# An antibody Fv against 6-carboxy-5,6,7,8-tetrahydropterin synthase

The target was 6-carboxy-5,6,7,8-tetrahydropterin synthase (its residues carry no prefix): MFRLTIHTAFAAAHNLINYQGDCENLHGHNWKVEVSVTTNELDKAGLGIDFKILKRETNTLLKTLDHKYLNELPPFLEVSPSSENIARYLYHELTKILGSDKVKVEMVTVWESDFAAASYYE

The starting Fv (heavy chain H: and light chain L:, each numbered sequentially): VH: QVQLKQSGPGLVQPSQSLSITCTVSGFSLTSYPVHWVRQSPGKGLEWLGVILEGGETWYNTPFTSRLSINKDNSKSQVFFKMNSLQSNDTAIYYCARLTHKKRLVLDYWGQGTLVTVSA VL: DILLTQSPVILSVSPGERVSFSCRASQSVYKSLHWYQQRTNGSPRLLIKYASTLADGIPSRFSGSGSGTDFTLSINSVESEDIADYYCQQSLDIQHTFGAGTKLELK

Computed backbone of the complex, before any changes:
Amino acid sequence: MFRLTIHTAFAAAHNLINYQGDCENLHGHNWKVEVSVTTNELDKAGLGIDFKILKRETNTLLKTLDHKYLNELPPFLEVSPSSENIARYLYHELTKILGSDKVKVEMVTVWESDFAAASYYE
Amino acid sequence: QVQLKQSGPGLVQPSQSLSITCTVSGFSLTSYPVHWVRQSPGKGLEWLGVILEGGETWYNTPFTSRLSINKDNSKSQVFFKMNSLQSNDTAIYYCARLTHKKRLVLDYWGQGTLVTVSA
Amino acid sequence: DILLTQSPVILSVSPGERVSFSCRASQSVYKSLHWYQQRTNGSPRLLIKYASTLADGIPSRFSGSGSGTDFTLSINSVESEDIADYYCQQSLDIQHTFGAGTKLELK
């Protein structure tokens, strides 16, 4: 079993729905994103998945969040765009994009700061 | 009675700095972001930047090196400063409030400040 | 940046006529599209928020429709006080963008 991991990032603004405190106000983060995928097969070149493909598809998805007000996006109209919910959203979307009989998205981690992260896995 | 009142019109020489004060009433700067937008014949309405409730600022990319937005919550004032003005910076400059409860609508606008940069 | 294209540039109508203004976005903004009126020497005035919701104090002759990339502002019976420039604006991107505007004038 092989695990392949990439790091990327996006910047966006959000507020937390149904929260009392400073986070109910609009504010921004630079989220670092870590995506881990697993495979037990290598191709003839010895690759489990091409990192260019993994990076490209992840960054294409993140462009839909980047420099946006997350609360204006469909997945977050009724669900608070917390780091937890962002991680879960990215996990499910990347599973649709990258998943196959050979490749499984294992975990998505989003860091809202250098000191705090949320991860989603199944 | 929500109001945004801007400091008066200005004539600016090339390469000098522009400063505009937006004084707000009827709401708190701790609860509402304030945006800056300018309007010129060449580019129409152009978003310049925002200062959020907590004081975080976001600037339109071409302006990041020369734009500074600050505020004093206790005085209900937002301060707009732009350096290194050129003739194509001639415009009417507006401050506008972003709704808190209705999210991302500019529902109240200042009267505008005409800024002329001489050739 | 999300580009907003407004058409036509100028609308010439008689009082009482129905008029429609078009705004097309270069990518989906969902419902995060707003309409403003600007009279000569005035500041922009919010008319329609989130594609179709009238702002407070706006006459019911104004209406808005659309989602995604194609949006329409309508005035069902133009009055002389409606002579102004009309702008669309998107708020999905943090870097808000505006259309170039449509001028409404009387024939």

All structures and changes in binding described here were predicted, not measured.

## CDR-H3 and the light chain around target E72 and P74

The first design, H:L104D/L:S91G, ranked about level with the starting Fv, the initial incumbent. In CDR-H3, H:L104 had packed against Y69 and the helical residue E72, whereas the short aspartate only grazed E72. Position L:91 in CDR-L3 brushed Y69 and E72 as either serine or glycine. The leucine's packing seemed dispensable here, and neither substitution was kept.

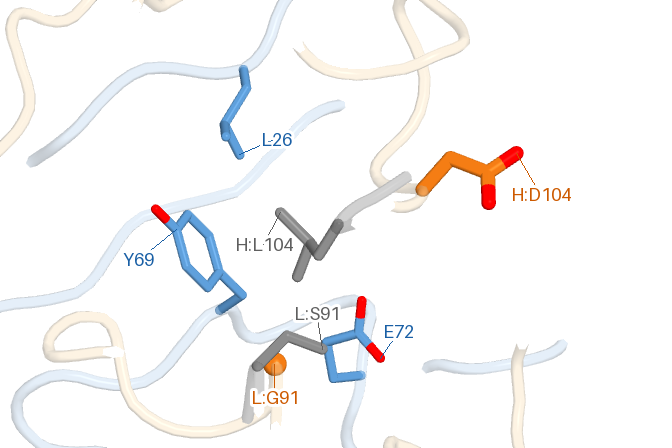
H:L104D/L:S91G near target L26, Y69 and E72, with old side chains in gray, new ones in orange and target residues in blue. Only one of the repeated predictions is pictured each time, with dashes for its possible hydrogen bonds; a bond that most other predictions lack is treated as absent in the text.

L:Y30K was predicted to bind far worse than the incumbent. The CDR-L1 tyrosine had rested against P74, and an aromatic face is a good partner for a proline ring. A flexible, charged lysine offers no such face, which may explain the loss, although the model could not place this design reliably enough to tell.

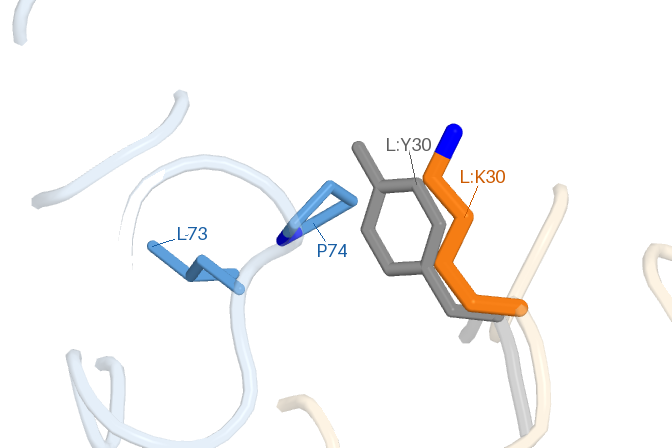
L:Y30K with target L73 and P74.

H:R103H left the ranking essentially unchanged. Neither arginine nor histidine held a consistent contact with the target from this CDR-H3 position, so there was little to gain or lose. The arginine stayed.

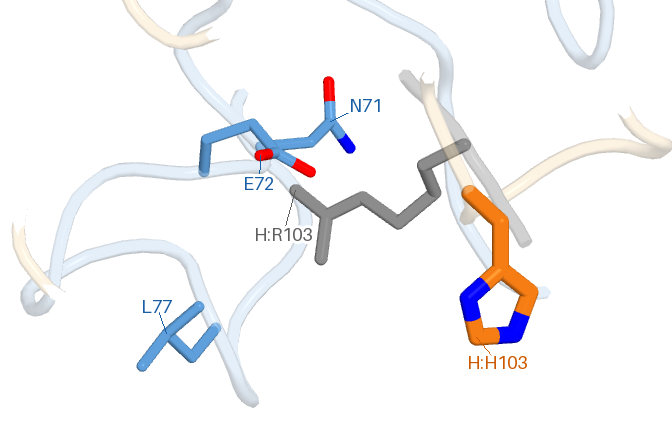
H:R103H with target N71, E72 and L77.

H:L104F came out even with the incumbent in the prediction. Phenylalanine preserved the packing on Y69 and E72 and also reached L26. The site evidently had room for a larger hydrophobic group, but filling it brought no advantage, and leucine was retained.

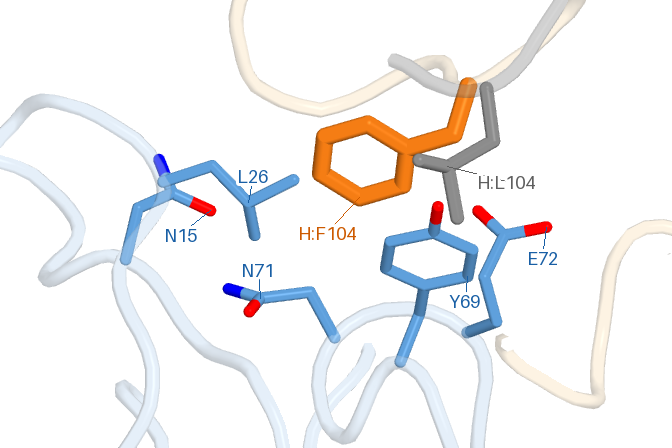
H:L104F with target N15, L26, Y69, N71 and E72.

L:S32G/L:Y50R ranked lower. L:S32 in CDR-L1 and L:Y50 in CDR-L2 had both hydrogen-bonded to E72, with the tyrosine also packing against it. Glycine made only glancing contact, while arginine formed a salt bridge. Elsewhere, H:H100 gained packing on N25 and H:E56 lost its hydrogen bond to the G28 backbone. The new charge pair apparently did not cover the losses, though neither substitution could be blamed individually.

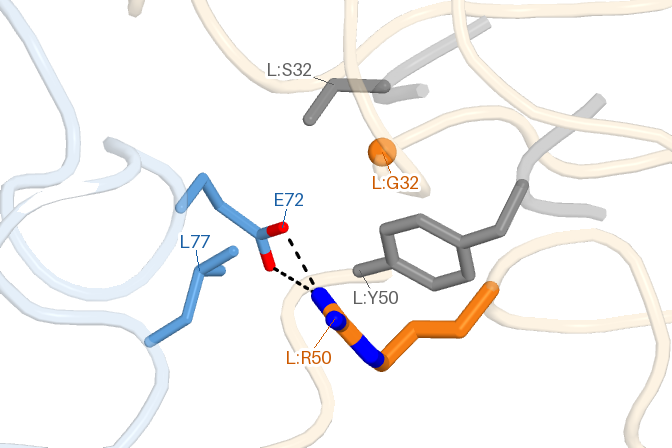
L:S32G/L:Y50R with target E72 and L77.

## CDR-H2 and CDR-L3, from target N25 to L73

H:L52I/L:S91H was predicted to bind about as well as the incumbent. In CDR-H2, isoleucine kept the leucine's contact with L26 and added H27, while the histidine packed on Y69, which serine had only skimmed. These extra contacts did not translate into a better prediction, and the pair was set aside.

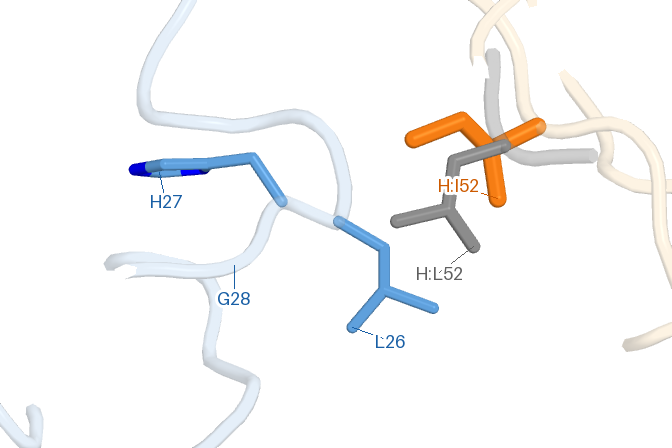
H:L52I with target L26, H27 and G28.

H:R103S/L:L92Q came out behind in the prediction. Position H:103 again had no stable contact. In CDR-L3, L:L92 had packed against K68, E72 and L73 while its backbone hydrogen-bonded to that of Y69. Glutamine kept the backbone bond but packed only on L73, and new contacts from H:W58 to H67 and L:Y30 to L77 did not compensate. A polar amide replacing a well-seated leucine was the likelier cause, although it was not tested alone.

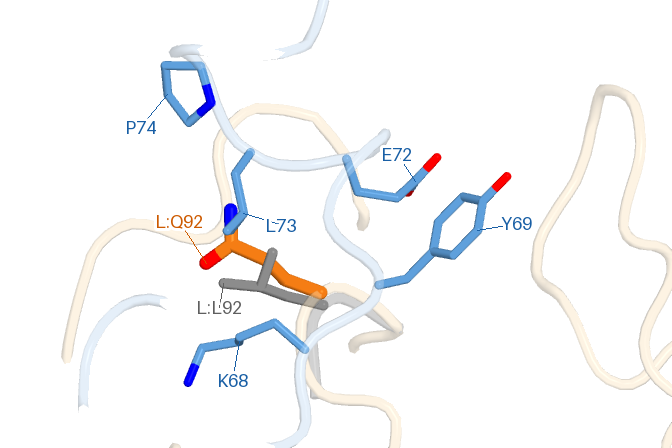
L:L92Q with target K68, Y69, E72, L73 and P74.

H:L52A/H:E53S also ranked lower. These CDR-H2 neighbours had lain against the target loop, H:L52 on L26 and H:E53 on N25. Shortening both plausibly removed too much contact surface, but the modelled binding mode was too uncertain to confirm this.

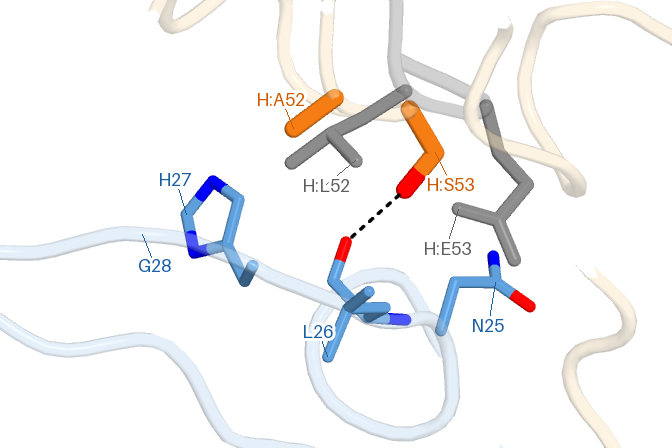
H:L52A/H:E53S with target N25, L26, H27 and G28.

H:E53P was predicted to bind better and became the incumbent. Proline packed on N25 as glutamate had, and H:W58 gained contact with H67. Because the partner at H:53 was unchanged, contacts alone said little about the gain. Proline restricts the backbone and may have steadied CDR-H2; it also removed a negative charge that had formed no salt bridge with the target.

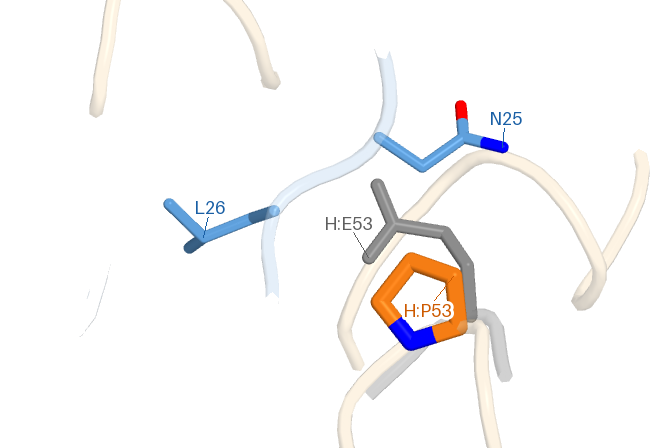
H:E53P with target N25 and L26.

## The heavy chain beside target Y69 and E72

On this new background, H:L104I ranked about the same as the incumbent. Isoleucine still packed on Y69 and E72, and its backbone now hydrogen-bonded to E72. H:R103 formed a salt bridge with E72 and packed on both it and L77. Meanwhile, L:Y50 lost its hold on E72, and so did L:S91, which hydrogen-bonded to it in the incumbent. The glutamate seemed to have exchanged light-chain partners for heavy-chain ones at no net benefit, so the substitution was not adopted.

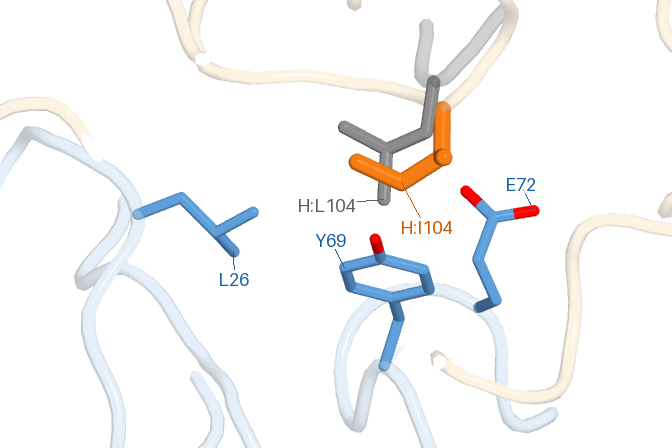
H:L104I with target L26, Y69 and E72.

H:W58Y/H:L104E came out far behind in the prediction. The CDR-H2 tryptophan had covered A11, A12 and H67 in the incumbent, whereas tyrosine merely brushed A12 and G28. The new glutamate retained packing on Y69 and E72 and made a backbone hydrogen bond to E72, but brought its negative charge close to that residue's own. H:E56 shifted from G28 to H27, and the L:S91 bond to E72 disappeared. Both reduced coverage and charge repulsion could have contributed.

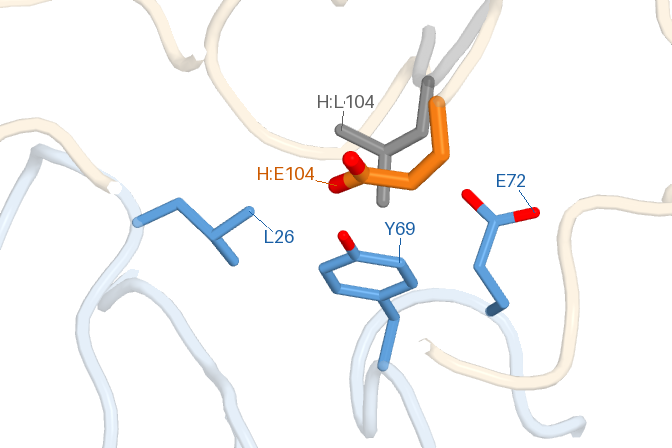
H:L104E with target L26, Y69 and E72.

H:L104E alone was predicted to bind worse. Its carboxylate again sat near E72, this time without the leucine's packing. The L:S91 bond was lost, while H:H100 gained one to N25. Repulsion was a reasonable explanation: the shorter aspartate, tolerated earlier in a different background, had hardly reached E72. The milder drop here also suggested that H:W58Y had added to the preceding design's deficit.

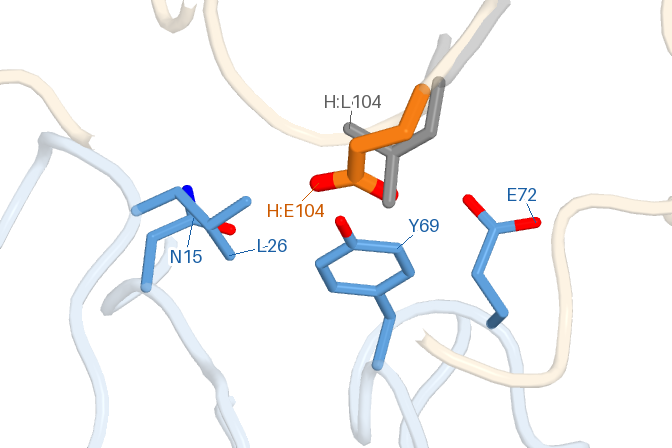
H:L104E with target N15, L26, Y69 and E72.

## The target's A11–A13 strand and H67–L73 stretch

L:I94R/L:H96I ranked below the incumbent. L:I94 in CDR-L3 had nestled among A12, A13, H67, K68 and Y69, with a backbone-to-backbone hydrogen bond to H67. Arginine preserved that bond but lost A12 and K68, and isoleucine at L:96 gave up the histidine's light touch on Y69. H:W58 moved from A11 and A12 to A13 and Y69, and H:E56 stopped packing on G28. A long, charged side chain probably suited this site less than a compact hydrophobic one, though the two substitutions were not separated.

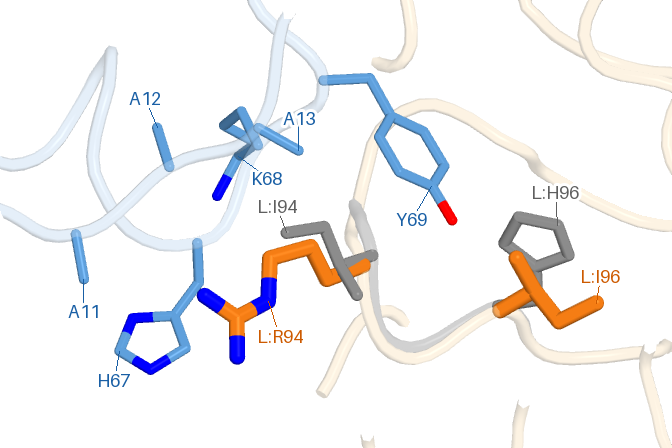
L:I94R/L:H96I with target A11, A12, A13, H67, K68 and Y69.

H:W58F was predicted to bind worse. Phenylalanine held on to H67 but no longer covered A11 or A12, while H:E56 picked up H27. Together with the tyrosine design, this suggested that tryptophan's broad indole was needed to span from the strand's small alanines to the loop histidine.

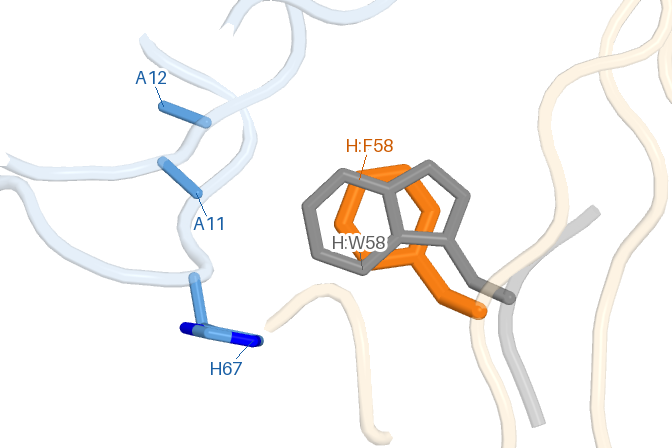
H:W58F with target A11, A12 and H67.

L:L92F ranked far lower. Phenylalanine packed on K68 and L73 but lost both the E72 contact and the backbone hydrogen bond to Y69, and L:S91 also let go of E72. The rigid ring may have displaced CDR-L3 from its close backbone pairing. Glutamine had kept that bond yet packed less, so this site appeared to favor leucine's shape as well as its hydrophobicity.

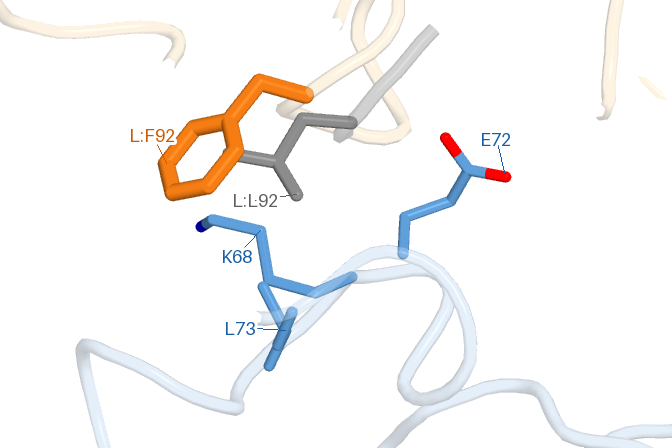
L:L92F with target K68, E72 and L73.

## CDR-H3 between target E24 and E72

H:K102P/H:L104I came out ahead in the prediction and became the incumbent. H:K102 had only skirted E72, L77 and E78, and proline made no lasting target contact. Isoleucine packed on L26, Y69 and E72, with a backbone hydrogen bond to E72. H:R103 settled against E72, while H:H100 packed on N15 and hydrogen-bonded to the E24 backbone. L:Y50 and L:S91 again released E72. Since H:L104I alone had made little difference, the gain pointed to the proline, by itself or in concert with isoleucine, perhaps through shaping the loop so that its neighbours engaged the target.

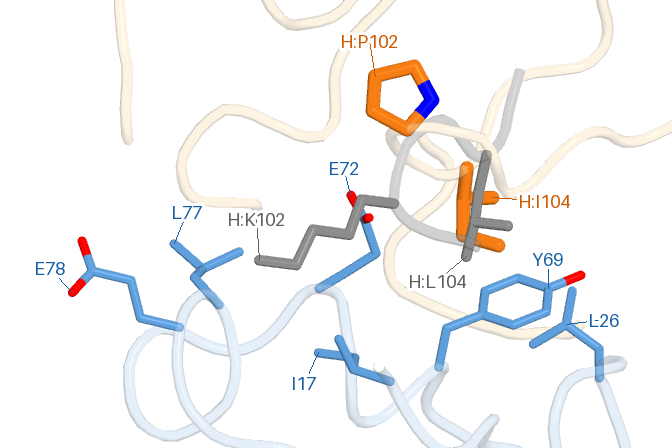
H:K102P/H:L104I with target I17, L26, Y69, E72, L77 and E78.

## The whole interface

The best design carried H:E53P/H:K102P/H:L104I. It ranked far higher than the starting Fv, and its interface was modelled with confidence.

Its sequence was: VH: QVQLKQSGPGLVQPSQSLSITCTVSGFSLTSYPVHWVRQSPGKGLEWLGVILPGGETWYNTPFTSRLSINKDNSKSQVFFKMNSLQSNDTAIYYCARLTHKPRIVLDYWGQGTLVTVSA VL: DILLTQSPVILSVSPGERVSFSCRASQSVYKSLHWYQQRTNGSPRLLIKYASTLADGIPSRFSGSGSGTDFTLSINSVESEDIADYYCQQSLDIQHTFGAGTKLELK

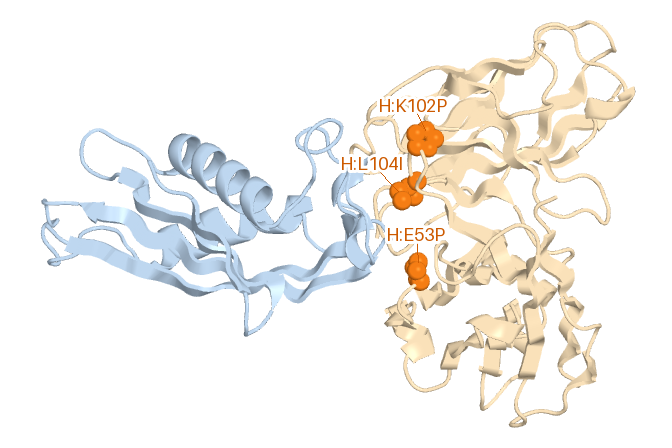
The final complex, with the target in pale blue, the binder in pale orange and side chains that differ from the start as orange spheres.

The predictions favored an intact CDR-L3 along the target's H67–L73 stretch: leucine at L:92 and a compact hydrophobic residue at L:94, both making backbone hydrogen bonds, with L:D93 paired to K68. On either side, they favored tyrosine at L:30 against P74 and tryptophan at H:58 across A11, A12 and H67.

Target E72 accepted different sets of partners, ending with L:S32, H:R103 and the backbone of H:I104. Position H:104 tolerated several side chains, with isoleucine packing on L26, Y69 and E72 in the best design. Near N25–H27, the predictions favored a branched hydrophobic residue at H:52 and proline at H:53, while proline at H:102 accompanied closer engagement of H:H100.

The changes to avoid, by these predictions, were glutamate at H:104 beside E72, a smaller ring at H:58, phenylalanine at L:92 and lysine at L:30. Polar replacements at L:92 and L:94, trimming H:52 and H:53 together, and L:S32G/L:Y50R were also disfavored, though on evidence from combined substitutions only.